# Antibody edits against a Paenibacillus NIPSNAP domain-containing protein

The target is a NIPSNAP domain-containing protein from Paenibacillus.

Target sequence: MNKVFVEYRIDGEAREDYLQFMQSMGEGARFELYEGTDQPNLFVELWSGLDKEGYLRLKEERLNEETGPWAKLNGMVSGGKDKVHIWHFQKVR

Starting antibody, with heavy chain HC and light chain LC, each numbered sequentially: VH: EVHLVESGGGLVQPGRSLRLSCAASGFTFSDYDMHWVRQAPGKGLEWVSDIVGWYVFIGYADSVKGRFTVSRDNAKNSLYLQMNSLRGEDTAIYYCAKARPRTGGNYYSAMDVWGQGTTVTVSS VL: DIQMTQSPILLSASVGDRVTITCRASQSVRKFVNWYQQRTNGSPRLLIYAASTLQSGVPSRFSGSGSGTDFTLTINSLQPDDEADYYCQQIADYPNLTFGAGTRLEIK

The predicted pose of the binder on its target:
Amino acid sequence: MNKVFVEYRIDGEAREDYLQFMQSMGEGARFELYEGTDQPNLFVELWSGLDKEGYLRLKEERLNEETGPWAKLNGMVSGGKDKVHIWHFQKVR
Amino acid sequence: EVHLVESGGGLVQPGRSLRLSCAASGFTFSDYDMHWVRQAPGKGLEWVSDIVGWYVFIGYADSVKGRFTVSRDNAKNSLYLQMNSLRGEDTAIYYCAKARPRTGGNYYSAMDVWGQGTTVTVSS
Amino acid sequence: DIQMTQSPILLSASVGDRVTITCRASQSVRKFVNWYQQRTNGSPRLLIYAASTLQSGVPSRFSGSGSGTDFTLTINSLQPDDEADYYCQQIADYPNLTFGAGTRLEIK
Repeated sequence: MNKVFVEYRIDGEAREDYLQFMQSMGEGARFELYEGTDQPNLFVELWSGLDKEGYLRLKEERLNEETGPWAKLNGMVSGGKDKVHIWHFQKVR
Repeated sequence: EVHLVESGGGLVQPGRSLRLSCAASGFTFSDYDMHWVRQAPGKGLEWVSDIVGWYVFIGYADSVKGRFTVSRDNAKNSLYLQMNSLRGEDTAIYYCAKARPRTGGNYYSAMDVWGQGTTVTVSS
Repeated sequence: DIQMTQSPILLSASVGDRVTITCRASQSVRKFVNWYQQRTNGSPRLLIYAASTLQSGVPSRFSGSGSGTDFTLTINSLQPDDEADYYCQQIADYPNLTFGAGTRLEIK
């Protein structure tokens, strides 16, 4: 099963707004959300069930959206969308 | 042929609940963002809610937040609006709308196909 | 919230006329404006998105222009079935996807 990891750091001043925004995502969200235990405001989204086409679609939309929910989220990211890192991983074992 | 059909409207008393449905056909439902838009008698269009197709972001207008819940069942090609604690100002025609595709642009909030609407009347 | 102010509220014109409907945003929405048509007893229909891009299947007599705060929908050579209400919508301020109050176009 392939996974997509999305990693970014949230501005400290935006943390509460960010968590509230991510909580507004309803049931059936396609990813789990983690925060670094030793790195406050470093977040990782773990997406399951995306093949290569789904990964490329997610990456393109996350990085090119100008006005939607991803654009709003990117505005809270330290360094903006250029600091949103997205990788597709294959299960090895 | 893209087609959206709303149902579940009716006459209800204030404080009661109603569940609207929208049956979709003619497109890959799970790929598209869906919207609810309402129109009070003699008034303009008011955006109510959206639900993103495959990311599952959900948005609500402030006027309905906390009272309305949007959901979708991609296996049944269906969109739902659960309306609780209904008020007189919720009286409207409720439209289901399909957004333009997310791929190739930022205009997925442009609603390119609309249903015929279902009427909700909240009255004592 | 970004407010969208349409004018005129009511417009009366004859078949063959060129008509213009305007929409002003309370702050910049860049190009993120849609236009919809709603005939009497009908559902809304998308005409224009991205301020000026014509939706597929919409007659070329419809056009849109503007960016920032001032937007215009133009109908050239008015036809009888263009009698309708027209709405602008901004989509720049997610989740507040605000419509204008509408312009009613009547054919004499």

Every structure and every binding outcome described here is computed; none has been measured.

1. Would the variant with arginine in place of HC Gly104 bind the target weaker than the template, here the starting antibody, or stronger?
Result: Probably neither; the two are predicted to be roughly equal, and the template stays as it was. Gly104 sits in CDR-H3 and has no steady contact with the target. Arg104 forms a salt bridge with the target's Glu60, a natural pairing of opposite charges. The new contact brings no predicted gain, and the contacts do not show why.

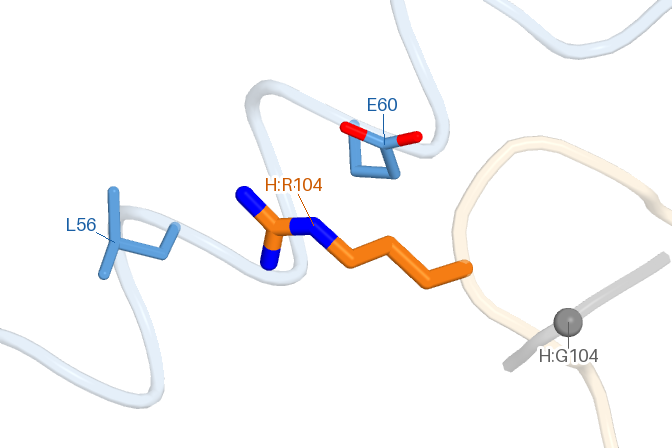
Arginine (orange) in place of HC Gly104 (gray), with the target's Leu56 and Glu60 in blue. The close-ups each come from a single predicted structure, whose polar contacts are dashed; some don't hold up in repeat predictions, and the text doesn't count them.

2. If proline replaced HC Asp31 and isoleucine replaced LC Phe32, would the antibody lose grip on the target?
Result: Yes, its grip is predicted to loosen by a large margin, so the template is kept. In the template, the backbone of Asp31 in CDR-H1 hydrogen-bonds to the target's Arg57, while Phe32 in CDR-L1 packs against Glu66 and Thr67. The variant's placement is too uncertain for its contacts to be read. Isoleucine lacks the flat ring of phenylalanine, which may matter, but the two edits cannot be separated.

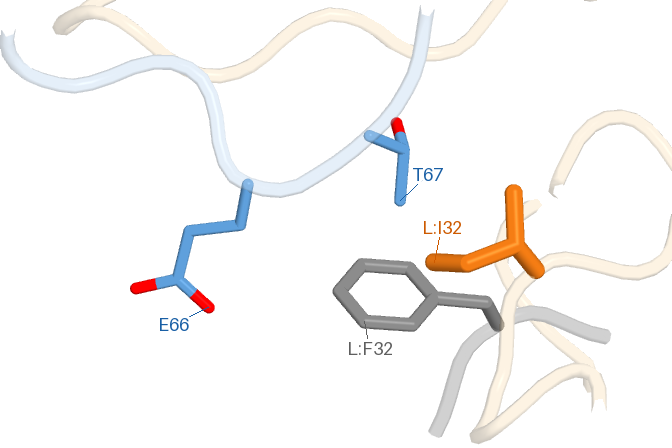
Isoleucine in place of LC Phe32, with the target's Glu66 and Thr67.

3. Does phenylalanine in place of HC Tyr55, together with tyrosine in place of LC Arg30, strengthen or weaken the complex with the target?
Result: The pair is predicted to weaken it greatly, and the template does not change. Tyr55, in CDR-H2, packs against the target's Trp47, Leu58, Glu61 and Trp70 and hydrogen-bonds to Glu61. Arg30, in CDR-L1, has a salt bridge with Glu66. Phenylalanine has no hydroxyl and tyrosine no positive charge, so both polar links are probably lost. With no reliable pose for the variant, that remains an inference about the pair.

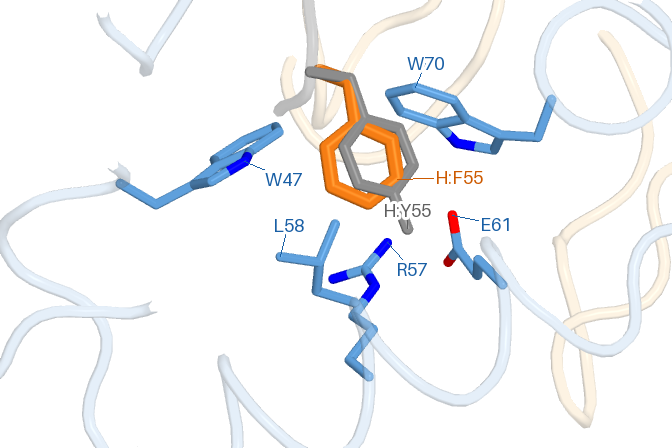
Phenylalanine in place of HC Tyr55, with the target's Trp47, Arg57, Leu58, Glu61 and Trp70.

4. What do three edits, aspartate in place of HC Tyr108, lysine in place of LC Arg30 and leucine in place of LC Tyr94, do to the predicted strength of the complex?
Result: They weaken it severely, by the model's estimate, and the template stands. Tyr108 in CDR-H3 has no steady contact to lose. Arg30 has its salt bridge with Glu66, and Tyr94 in CDR-L3 packs against the target's Gly68 and Pro69. Lysine keeps the positive charge, but leucine gives up an aromatic ring, a possible cost. The model cannot settle on a pose, so no single edit can be blamed.

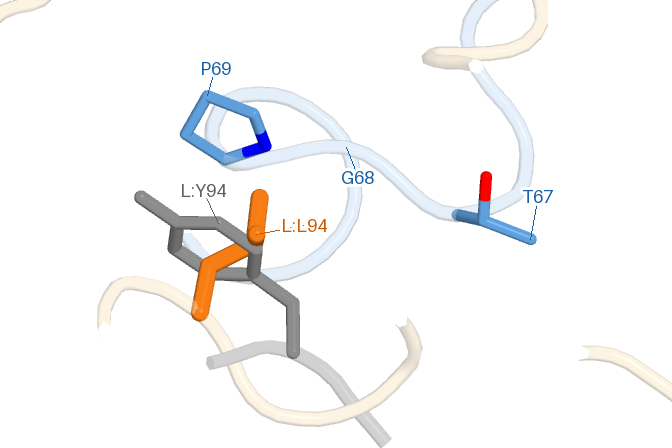
Leucine in place of LC Tyr94, with the target's Thr67, Gly68 and Pro69.

5. Would the variant with glycine in place of HC Arg102 bind the target weaker than the template, or stronger?
Result: Weaker, most likely, so the edit is not carried forward. Arg102, in CDR-H3, packs against the target's Glu61 and forms a salt bridge with Glu65. Gly102 has no steady contact at all. This edit stands alone, so the predicted loss belongs to it. The probable reason is simple: glycine has neither the charge nor the side chain to meet these two acidic residues.

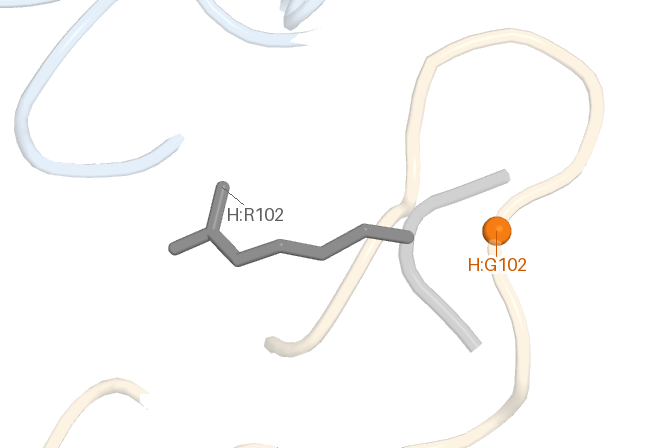
Glycine in place of HC Arg102, the old binder laid onto the new pose; no target residue is close enough to be drawn.

6. If glutamine replaced HC Ile58 and tryptophan replaced LC Pro95, would the antibody lose grip on the target?
Result: Yes, a large loss of grip is predicted, and the template remains in place. The original contacts are light: Ile58 in CDR-H2 grazes the target's Ser24 and Gly26, and Pro95 in CDR-L3 brushes Lys72. Tryptophan is far bulkier than proline and may not fit where proline did. The variant has no dependable pose, however, and the edits came together, so the cause stays open.

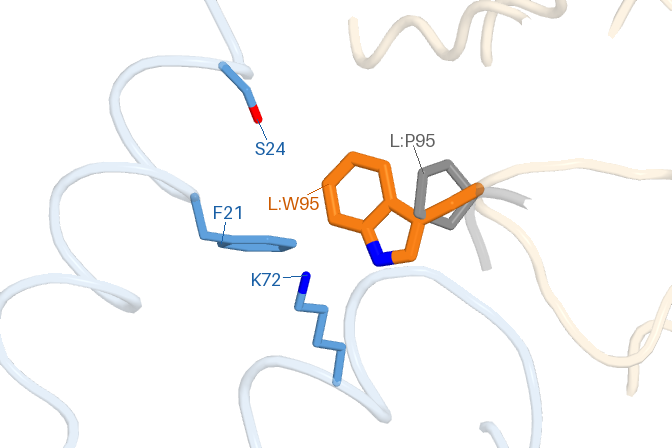
Tryptophan in place of LC Pro95, with the target's Phe21, Ser24 and Lys72.

7. Does a trio of HC edits, aspartate in place of Trp54, tyrosine in place of Phe57 and arginine in place of Tyr108, strengthen or weaken the complex with the target?
Result: It is predicted to weaken it drastically, and the template is unchanged. Trp54, in CDR-H2, packs against the target's Leu50, Arg57 and Leu58, and its backbone hydrogen-bonds to Arg30. Phe57, in the same loop, packs against Phe21, Met25, Pro69 and Trp70. Tyr108 has no steady contact. Aspartate is small and charged, so it probably cannot replace tryptophan's broad nonpolar surface. The variant's pose is unreliable, and the three effects cannot be divided.

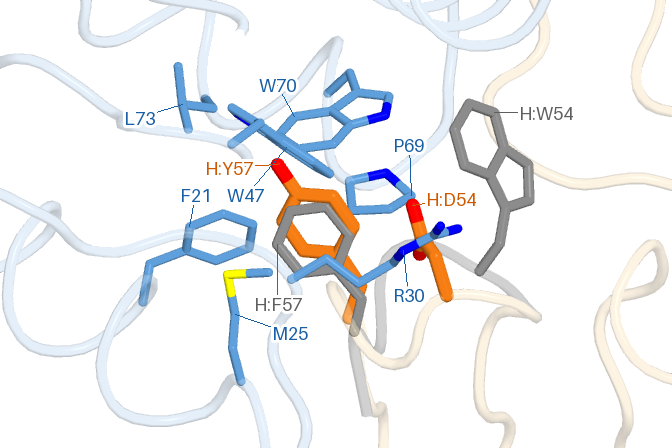
Aspartate in place of HC Trp54 and tyrosine in place of HC Phe57, laid onto the earlier design's pose, with the target's Phe21, Met25, Arg30, Trp47, Pro69, Trp70 and Leu73.

8. What does asparagine in place of HC Val56 do to the predicted strength of the complex?
Result: It strengthens it, and the variant with Asn56 becomes the new template. Val56, in CDR-H2, packs against the target's Gly28 and Ala29, whereas Asn56 packs against Gly28 only. Elsewhere, the backbone of LC Tyr94 gains a hydrogen bond to Lys72, while HC Tyr55 no longer packs against Glu61. The edit acted alone, so the predicted gain is its own, but this mixed set of contacts does not clearly explain it.

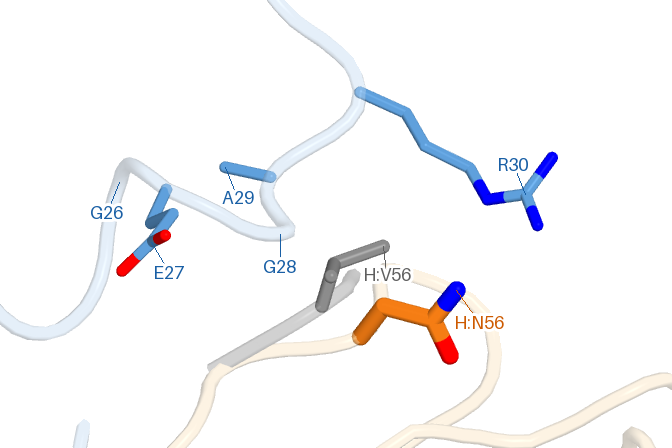
Asparagine in place of HC Val56, with the target's Gly26, Glu27, Gly28, Ala29 and Arg30.

9. Would the variant with tyrosine in place of HC Trp54 and arginine in place of HC Gly105 bind the target weaker than the template, or stronger?
Result: Weaker, most likely, and the template with Asn56 is retained. There, Trp54 packs against the target's Leu50, Arg57 and Leu58 and hydrogen-bonds to Glu61. Tyr54 packs against Leu50, Gly54 and Arg57, without that hydrogen bond. HC Tyr55 picks up packing on Leu58. In CDR-H3, Gly105 lightly touches Glu60, Asn64 and Glu65; Arg105 touches only Asn64. Tyrosine's smaller ring may cover less surface, though the edits were made together.

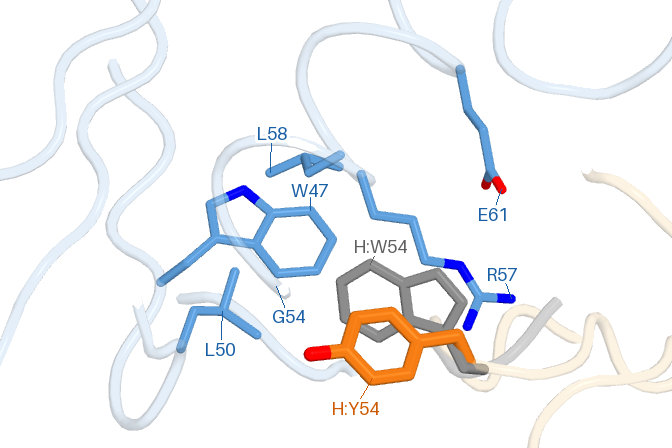
Tyrosine in place of HC Trp54, with the target's Trp47, Leu50, Gly54, Arg57, Leu58 and Glu61.

10. If arginine replaced HC Tyr55, valine replaced HC Tyr108 and phenylalanine replaced LC Pro95, would the antibody lose grip on the target?
Result: Yes, its grip is predicted to loosen a great deal, so none of the three is kept. In the template, Tyr55 packs against the target's Trp47 and Trp70 and hydrogen-bonds to Trp70. Tyr108 and Pro95 make only passing contact, with Glu66 and Lys72 respectively. Arginine swaps an aromatic ring for a charged chain beside two tryptophans, a plausible cost. The pose is too doubtful to confirm this or to single out one edit.

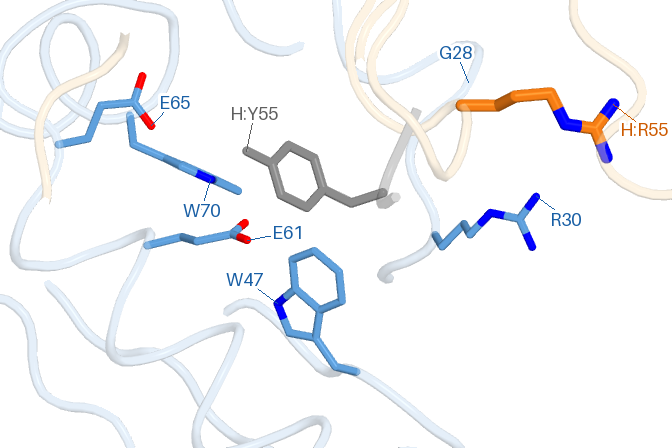
Arginine in place of HC Tyr55, laid onto the earlier design's pose, with the target's Gly28, Arg30, Trp47, Glu61, Glu65 and Trp70.

11. Does the combination of glycine in place of HC Ala99, lysine in place of HC Asn106 and asparagine in place of LC Ala92 strengthen or weaken the complex with the target?
Result: It is predicted to strengthen it, and all three edits join Asn56 in the new template. In CDR-H3, Asn106 only grazes the target's Asn64 and Glu66, while Lys106 packs against Glu66 and forms a salt bridge with it. The side chain of LC Arg30 also gains a hydrogen bond to the backbone of Glu66. Position 99 has no steady contact before or after, and LC position 92 still just touches Thr67. Lysine's charge suits Glu66, but no trial isolates its share.

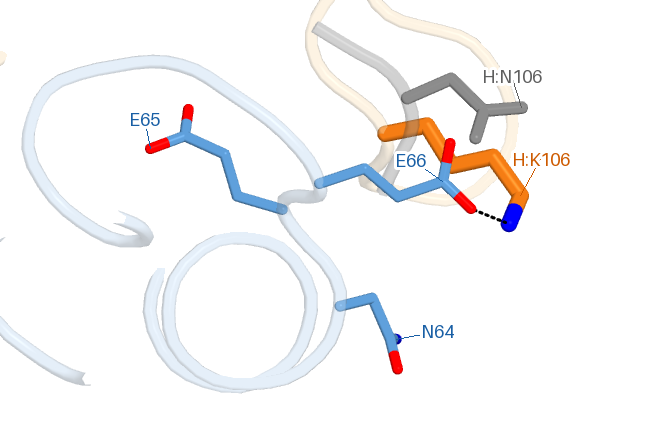
Lysine in place of HC Asn106, with the target's Asn64, Glu65 and Glu66.

12. What do methionine in place of HC Tyr55 and histidine in place of HC Asn56 do, together, to the predicted strength of the complex?
Result: They weaken it, and the template holds. Met55 still packs against the target's Trp47 and Trp70 but loses the hydrogen bond that Tyr55 makes to Trp70. Asn56 lightly touches Met25, Glu27, Gly28, Ala29 and Arg30; His56 reaches only Met25 and Gly28. Nearby, HC Trp54 stops packing against Trp47. Methionine's lack of a hydroxyl may contribute, but the pair must share the result.

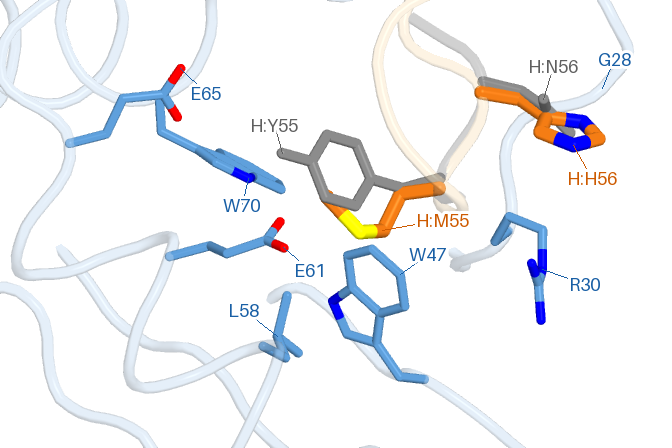
Methionine in place of HC Tyr55 and histidine in place of HC Asn56, with the target's Gly28, Arg30, Trp47, Leu58, Glu61, Glu65 and Trp70.

13. Would the variant with arginine in place of HC Gly104, now tried on the newer template, bind the target weaker than that template, or stronger?
Result: Probably neither; a roughly equal strength is predicted, and Gly104 stays. Both residues graze the target's Glu60 and Asn64, and this time arginine forms no salt bridge. Elsewhere, HC Phe57 no longer packs against Phe31, and HC Lys106 loses its salt bridge with Glu66. Those losses would suggest a weaker complex, so the contacts do not explain the level outcome.

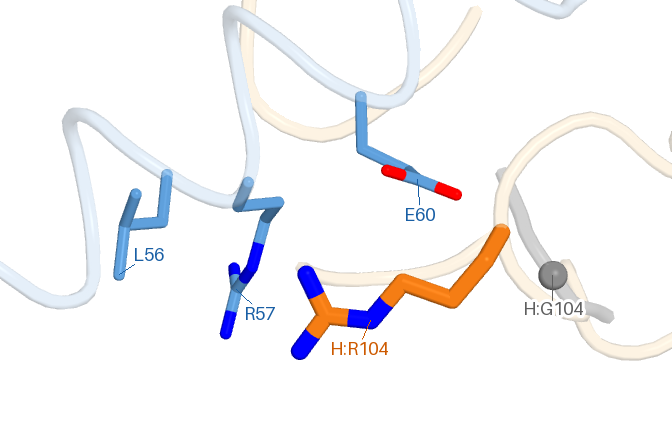
Arginine in place of HC Gly104 on the newer template, with the target's Leu56, Arg57 and Glu60.

14. If methionine replaced HC Arg102, threonine replaced HC Gly105 and tyrosine replaced LC Phe32, would the antibody lose grip on the target?
Result: Yes, its grip is predicted to loosen, and the template is not altered. Met102 packs against the target's Glu60 and Glu61 but cannot keep arginine's salt bridge with Glu65. Position 105 makes only light contact either way. LC Tyr32 keeps the packing on Glu66 and Thr67 and adds a hydrogen bond to Glu66. HC Tyr107 stops packing against Thr67 and Gly68. The lost charge at 102 is a likely contributor, though not an isolated one.

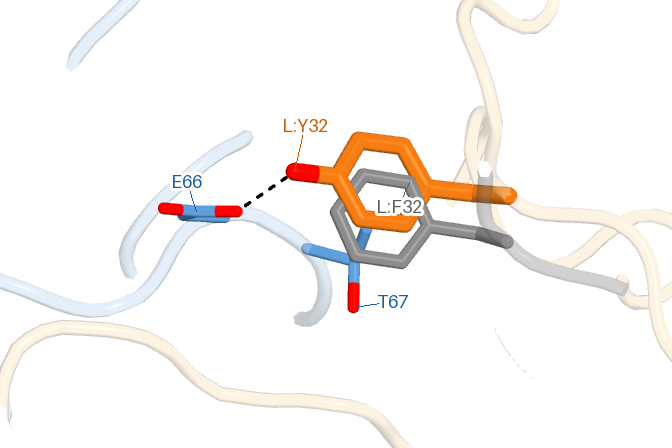
Tyrosine in place of LC Phe32, with the target's Glu66 and Thr67.

15. Does asparagine in place of LC Lys31 strengthen or weaken the complex with the target?
Result: It is predicted to do neither, and Lys31 remains in the template. Lys31, in CDR-L1, only brushes the target's Glu66, and Asn31 has no steady contact. Asparagine gives up a positive charge near an acidic residue, but so slight a touch probably leaves little to lose.

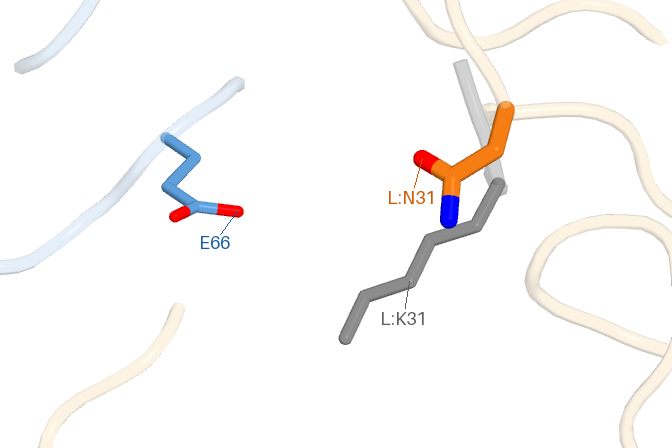
Asparagine in place of LC Lys31, with the target's Glu66.

16. What do glutamate in place of HC Trp54 and histidine in place of HC Gly105 do to the predicted strength of the complex?
Result: They weaken it, so the template carries on unchanged. Trp54 packs against the target's Trp47, Leu50, Arg57 and Leu58, hydrogen-bonds to Glu61, and makes a backbone hydrogen bond to Arg30. Glu54 has a salt bridge with Arg57 in place of all that. His105 gains packing on Glu60. Elsewhere, HC Tyr55 loses its hydrogen bond to Trp70, Phe57 its packing on Phe31, and Lys106 its salt bridge with Glu66. One salt bridge probably does not repay the lost aromatic surface, though the edits are paired.

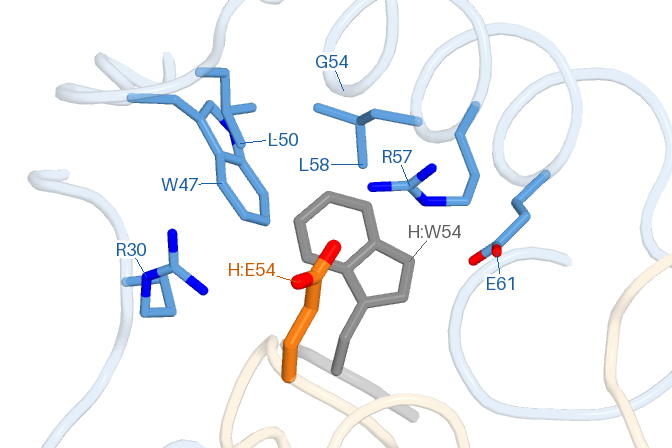
Glutamate in place of HC Trp54, with the target's Arg30, Trp47, Leu50, Gly54, Arg57, Leu58 and Glu61.

17. Would the variant with glutamate in place of HC Thr103 and glycine in place of HC Ser109 bind the target weaker than the template, or stronger?
Result: Stronger, most likely, and both edits enter the template. Neither position, both in CDR-H3, has steady contact with the target before or after. The new contacts lie elsewhere: the backbone of HC Gly104 hydrogen-bonds to Asn64, LC Lys31 forms a salt bridge with Glu66, and LC Ile91 packs against Thr67. Any benefit is therefore probably indirect, and the contacts do not show how it arises or which edit matters.

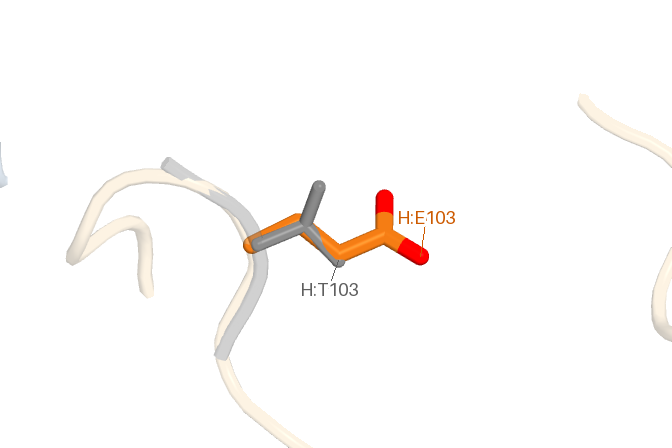
Glutamate in place of HC Thr103; no target residue is close enough to be drawn.

That last template is the overall best. It carries Asn56, Gly99, Glu103, Lys106 and Gly109 in HC and Asn92 in LC, and is predicted to bind far more strongly than the starting antibody, with moderate confidence in its interface.

Final antibody: VH: EVHLVESGGGLVQPGRSLRLSCAASGFTFSDYDMHWVRQAPGKGLEWVSDIVGWYNFIGYADSVKGRFTVSRDNAKNSLYLQMNSLRGEDTAIYYCAKGRPREGGKYYGAMDVWGQGTTVTVSS VL: DIQMTQSPILLSASVGDRVTITCRASQSVRKFVNWYQQRTNGSPRLLIYAASTLQSGVPSRFSGSGSGTDFTLTINSLQPDDEADYYCQQINDYPNLTFGAGTRLEIK

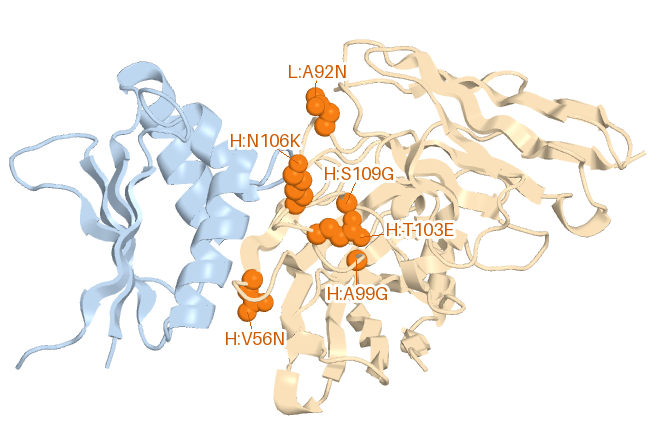
The whole final complex, target pale blue and binder pale orange, with the side chains that differ from the start as orange spheres.

What does this target want from a binder? The predictions favor aromatic side chains in CDR-H2. Tryptophan at HC 54 covers Trp47, Leu50, Arg57 and Leu58, and aspartate, tyrosine and glutamate there all came with predicted losses. Tyrosine at HC 55 meets Trp47 and Trp70; phenylalanine, arginine and methionine all fared worse. Phenylalanine at HC 57 fills a largely nonpolar site around Phe21, Phe31, Pro69 and Trp70. Other edits accompanied every one of these replacements, so these preferences are likely, not proven. At HC 56, asparagine alone is predicted to improve on valine.

The target's acidic residues favor positive charge opposite them. Arginine at HC 102 faces Glu61 and Glu65, and its replacement by glycine is the clearest single loss. Lysine at HC 106 suits Glu66, though it arrived with two other edits. In LC, Arg30 also meets Glu66, while Phe32 and Tyr94 supply aromatic packing near Thr67, Gly68 and Pro69; the evidence for all three comes from combined edits.

The predictions advise against trading the CDR-H2 aromatics for charged or smaller side chains, and against removing the charge at HC 102. They also caution against counting contacts alone: arginine at HC 104 twice changed little, even with a new salt bridge, and the final gain came with edits that do not touch the target.